# Substitutions in a nanobody against a halobacterial metal-sulfur cluster assembly factor

The target is a metal-sulfur cluster assembly factor from Halobacteria.

Target sequence: MSSTSGPDDPATQIAAAGPVEKAVWEALRTVEDPELPVSIVDLGLVYDVSAEDGEVTIDITLTYSGCPARDLIVMDVEKAVQAVPEVKTIDTNIVHSPPWSFERVTDRGRRHLNQHGLAVPGDEAAHEPDCH

Starting nanobody, numbered sequentially along the chain: EVQLVESGGGTVQPGGSLRLSCEVSGTGVTVLSWGWDRQAPGKQRELVATITRLDRILYADSVKGRFAISRDKDKNTVYLEMNNLKPEDTAVYYCDVRYFIIGLGEFSDSWGQGTQVTVSS

Every structure here, and every gain, loss or lack of change, is a computational estimate rather than a measurement.

## CDR2 and CDR3 against the target's helices and loops

The first candidate carries R56G in CDR2 and is predicted to be strongly deleterious. In the starting design, binder R56 forms a salt bridge with D76 on a target helix. Glycine removes the charged side chain and loosens the backbone, and the model can no longer place the nanobody reliably. The lost charge pair is a plausible cause.

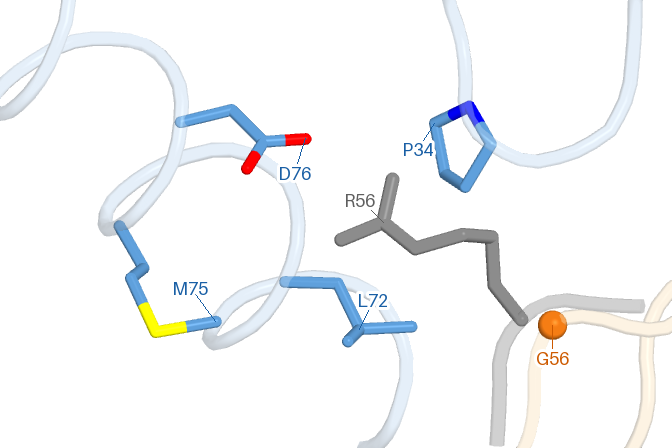
R56G beside target P34, L72, M75 and D76, with the old side chain in gray, the new residue in orange and the target in blue. Only one of the repeated predictions is pictured each time, with dashes for its possible hydrogen bonds; the discussion ignores those that don't recur across predictions.

F100W, in CDR3, is predicted to be neutral. Both rings rest against target F102 and L118, so the larger indole finds no new partner. Binder L58 also loses contact with target D71. The starting design remains the parent sequence.

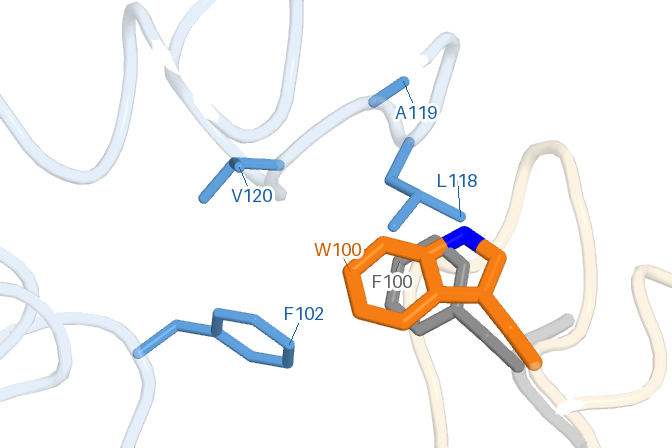
F100W with target F102, L118, A119 and V120.

With L54M in CDR2 plus F100L and I102Y in CDR3, predicted affinity is higher. The flexible methionine covers the same target loop as the leucine did, P34 through P37. Binder L100 only grazes target L36 and F102, and binder position 102 has no stable partner before or after. Binder L58 loses target D71, and binder F107 loses target L36. These contacts do not explain the gain, and no substitution can be credited alone. All three enter the parent sequence.

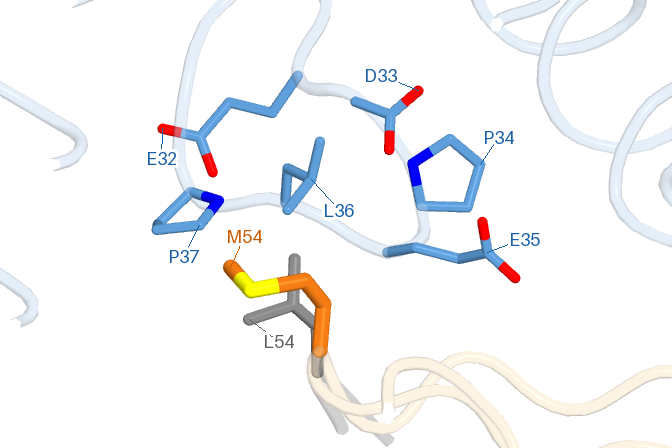
L54M along the target stretch from E32 to P37.

Combining T52S in CDR2 with G105D and F107L in CDR3 sends computed binding sharply down, leaving no dependable binding mode. In the parent sequence, binder T52 hydrogen-bonds to the backbone of target P34, G105 brushes target F102 and P121, and F107 nestles among target T63, Y64, W100 and F102. Serine keeps the hydroxyl but drops a methyl, aspartate brings charge near nonpolar groups, and leucine removes a ring. Any of these could contribute.

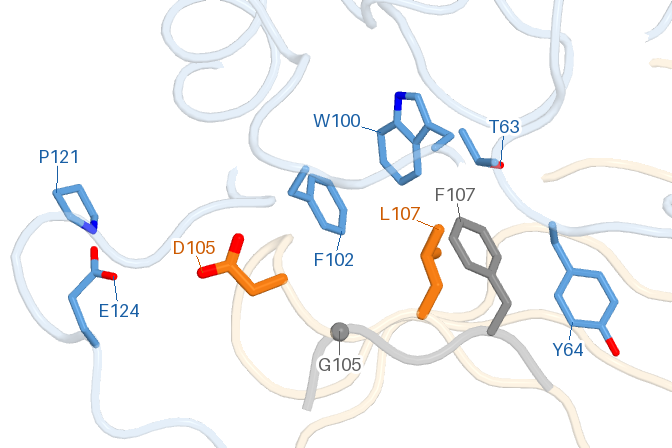
F107L and G105D with target T63, Y64, W100, F102, P121 and E124.

## Around target Y64 and F102

On its own, F107I is predicted to destabilize the complex. Isoleucine still reaches target T63 but loses Y64, W100 and F102. This aromatic cluster probably suits a broad, flat ring better than a short, branched side chain. The parent sequence keeps F107.

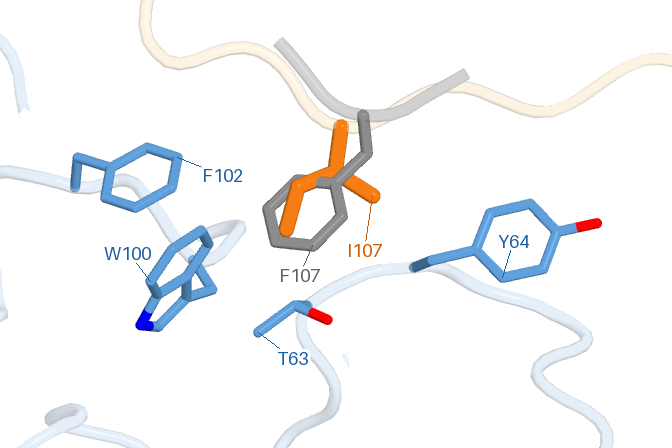
F107I facing target T63, Y64, W100 and F102.

The candidate with T30L in CDR1 and R98H and D109A in CDR3 is more likely to bind, by the model. Binder L30 meets target L118 as threonine did, now with a wholly nonpolar side chain. H98 gives up arginine's salt bridge to target E35 and lies against target Y64 and P68, while A109 loses aspartate's hydrogen bond to that tyrosine.

Elsewhere, binder L32 gains target L36, M54 forms a backbone-to-backbone hydrogen bond with target P34, and S33 loses its hydrogen bond to target E35. A closer fit may outweigh the lost polar interactions, though the individual effects cannot be separated. All three substitutions are carried forward.

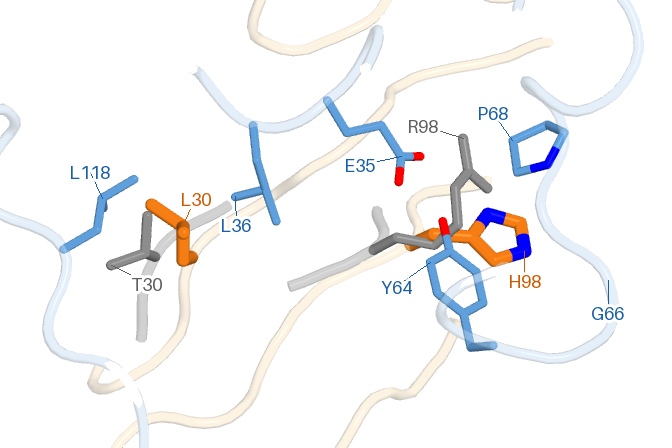
R98H and T30L with target E35, L36, Y64, G66, P68 and L118.

G103E, in CDR3, is predicted to be beneficial. Neither residue holds a lasting contact with the target, but nearby binder L100 and Y102 both gain contact with target P121. Replacing a flexible glycine may favor a loop shape that presents these neighbors better. E103 joins the parent sequence.

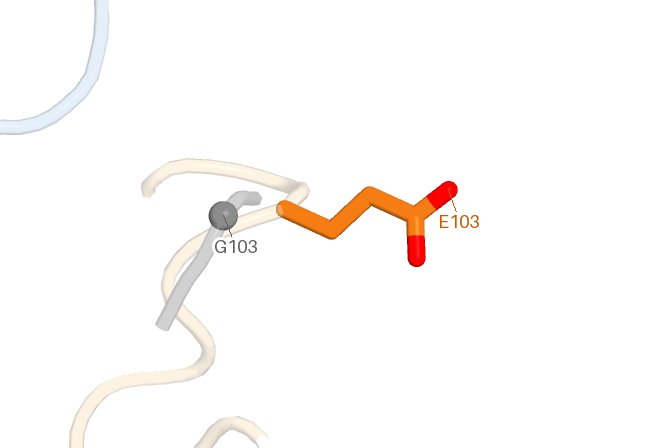
G103E, with no target residue near enough to be drawn.

## CDR2 and the helix bearing target L72 and D76

Predicted affinity is much lower when R53T and I57L in CDR2 accompany F107L. In the parent sequence, binder R53 leans on target E35 and I57 skims target L72. The candidate has no reliable docked structure to compare. Removing the F107 ring from the aromatic cluster is a reasonable suspect, given F107I, but the CDR2 substitutions may also matter.

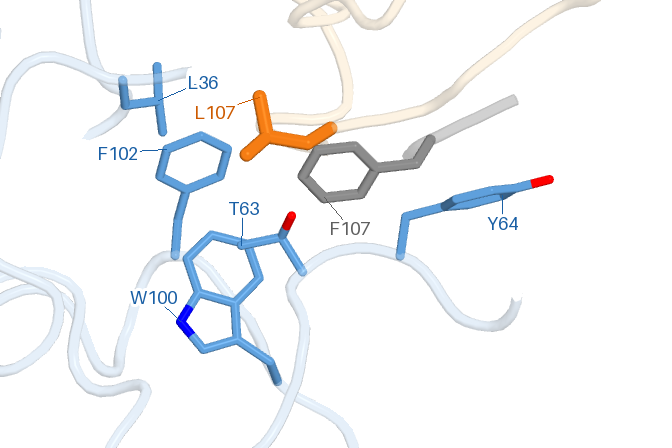
F107L among target L36, T63, Y64, W100 and F102.

L58V, in CDR2, leaves computed binding essentially unchanged. Both side chains touch target L72, so a smaller hydrophobic residue appears sufficient. The parent sequence retains leucine.

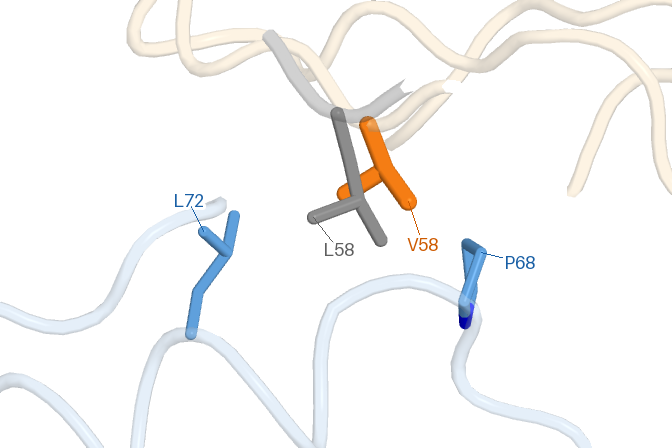
L58V next to target P68 and L72.

R56I is predicted to destabilize the complex greatly. Binder R56 lies along target P34 and L72 and pairs with D76, whereas isoleucine keeps only P34. The nanobody shifts, gaining contacts with target P68 and A69 and a hydrogen bond from its S33 to target E35, but losing others, including its M54 backbone hydrogen bond. Together with R56G, this suggests that the site favors arginine's reach and positive charge.

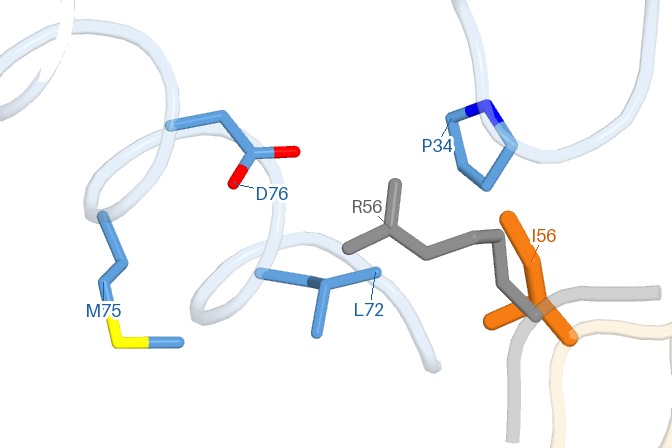
R56I with target P34, L72, M75 and D76.

## CDR1 and CDR3 near target E35, L36 and P68

Computed binding goes down steeply with L32A in CDR1. Leucine touches target E35 and L36, while alanine reaches only E35. The nanobody moves, and although its S33 gains a hydrogen bond to target E35, M54 loses its backbone bond, H98 loses target P68 and F107 loses target Y64. Leucine's bulk may therefore help seat the other two loops.

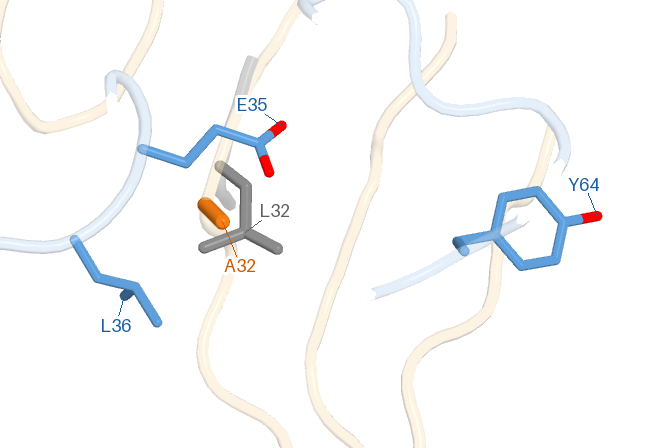
L32A beside target E35, L36 and Y64.

A candidate with L32V, R56S and L100N, one in each CDR, is far less likely to bind, by the model, and no trustworthy complex emerges. Valine shortens the side chain that reached target L36, serine cannot form the salt bridge to target D76, and asparagine puts a polar amide where leucine met target F102 and P121. The single substitutions at binder positions 32 and 56 make both likely contributors.

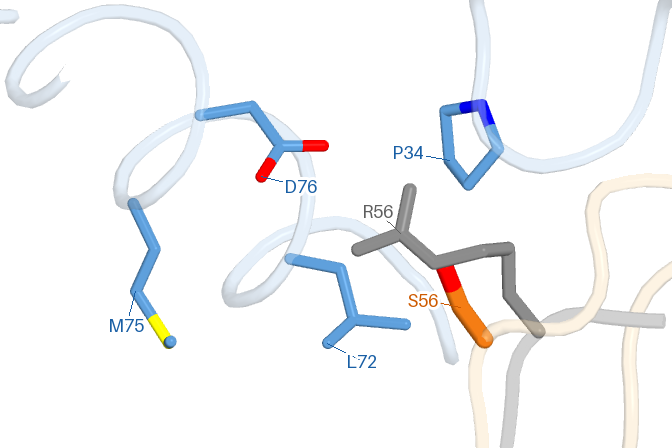
R56S near target P34, L72, M75 and D76.

Together, L32I, T50S in CDR2 and the reversion H98R are predicted to be highly deleterious. Binder R98 restores the salt bridge to target E35 and touches target Y64, C67 and P68. However, binder I32 misses target L36, S50 loses threonine's contact with target P68, and the M54 backbone hydrogen bond disappears. Leucine's shape and threonine's methyl may matter, or arginine may disturb the fit. In either case, the salt bridge does not rescue this candidate.

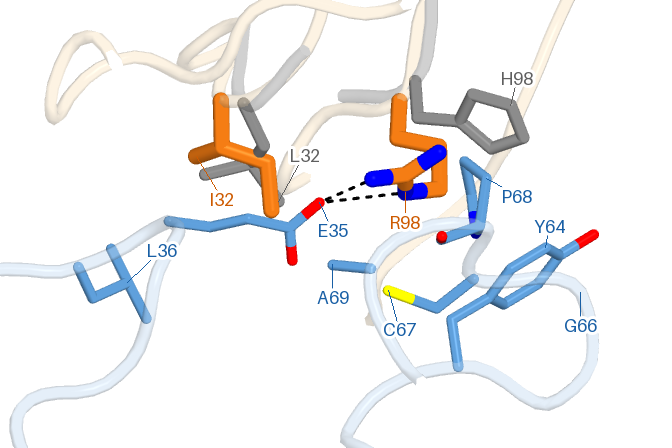
H98R and L32I with target E35, L36, Y64 and G66 through A69.

For S33N in CDR1 with H98K and F107W, predicted affinity is lower. Binder S33 has only glancing contacts, whereas N33 hydrogen-bonds to target E35 and Y64. W107 keeps the aromatic cluster and adds a hydrogen bond to the backbone of target T63, while K98 retains target Y64 but loses P68. The contacts do not readily explain the decline, although stripping water from polar groups can cost more than new hydrogen bonds repay.

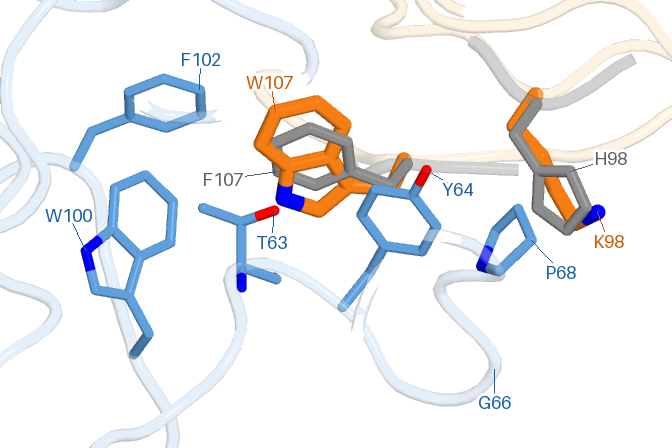
F107W and H98K with target T63, Y64, G66, P68, W100 and F102.

Pairing L30I and S33A in CDR1 with F107L is predicted to destabilize the complex severely. Binder I30 still meets target L118, and A33 sits against target E35. L107 keeps target T63 and F102 but loses Y64 and W100, echoing F107I, and the binder's M54 backbone hydrogen bond is also lost. The missing ring probably contributes, though its effect is not isolated.

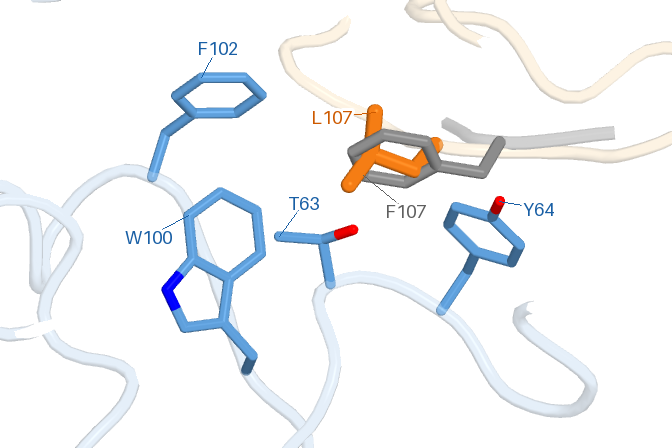
F107L against target T63, Y64, W100 and F102.

## The interface as a whole

The best design is the parent sequence reached with G103E, carrying T30L, L54M, R98H, F100L, I102Y, G103E and D109A. Its predicted affinity is much higher than that of the starting nanobody, and its interface is modelled with confidence.

Final sequence: EVQLVESGGGTVQPGGSLRLSCEVSGTGVLVLSWGWDRQAPGKQRELVATITRMDRILYADSVKGRFAISRDKDKNTVYLEMNNLKPEDTAVYYCDVHYLIYELGEFSASWGQGTQVTVSS

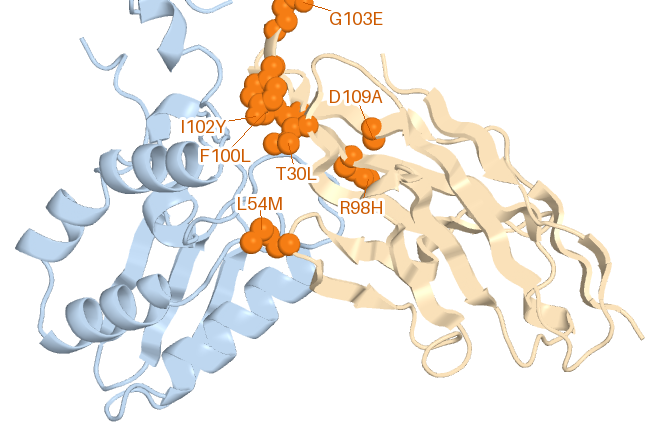
The final complex, with the target in pale blue, the binder in pale orange and side chains that differ from the start as orange spheres.

The predictions most clearly favor three binder side chains: a long, positive arginine at 56 for target D76, a leucine at 32 that reaches target L36, and a phenylalanine at 107 for target Y64, W100 and F102. Around them, the best design grips the backbone of target P34 through T52 and M54 and covers target P68 with T50 and H98, although none of these four is tested alone.

Binder positions 58 and 100 appear to tolerate different hydrophobic sizes, and glutamate is favored over glycine at 103 despite having no steady target contact. The predictions argue against shortening L32, removing the charge and reach of R56, or making F107 aliphatic. They also caution against assuming that an extra hydrogen bond or salt bridge will make up for lost packing.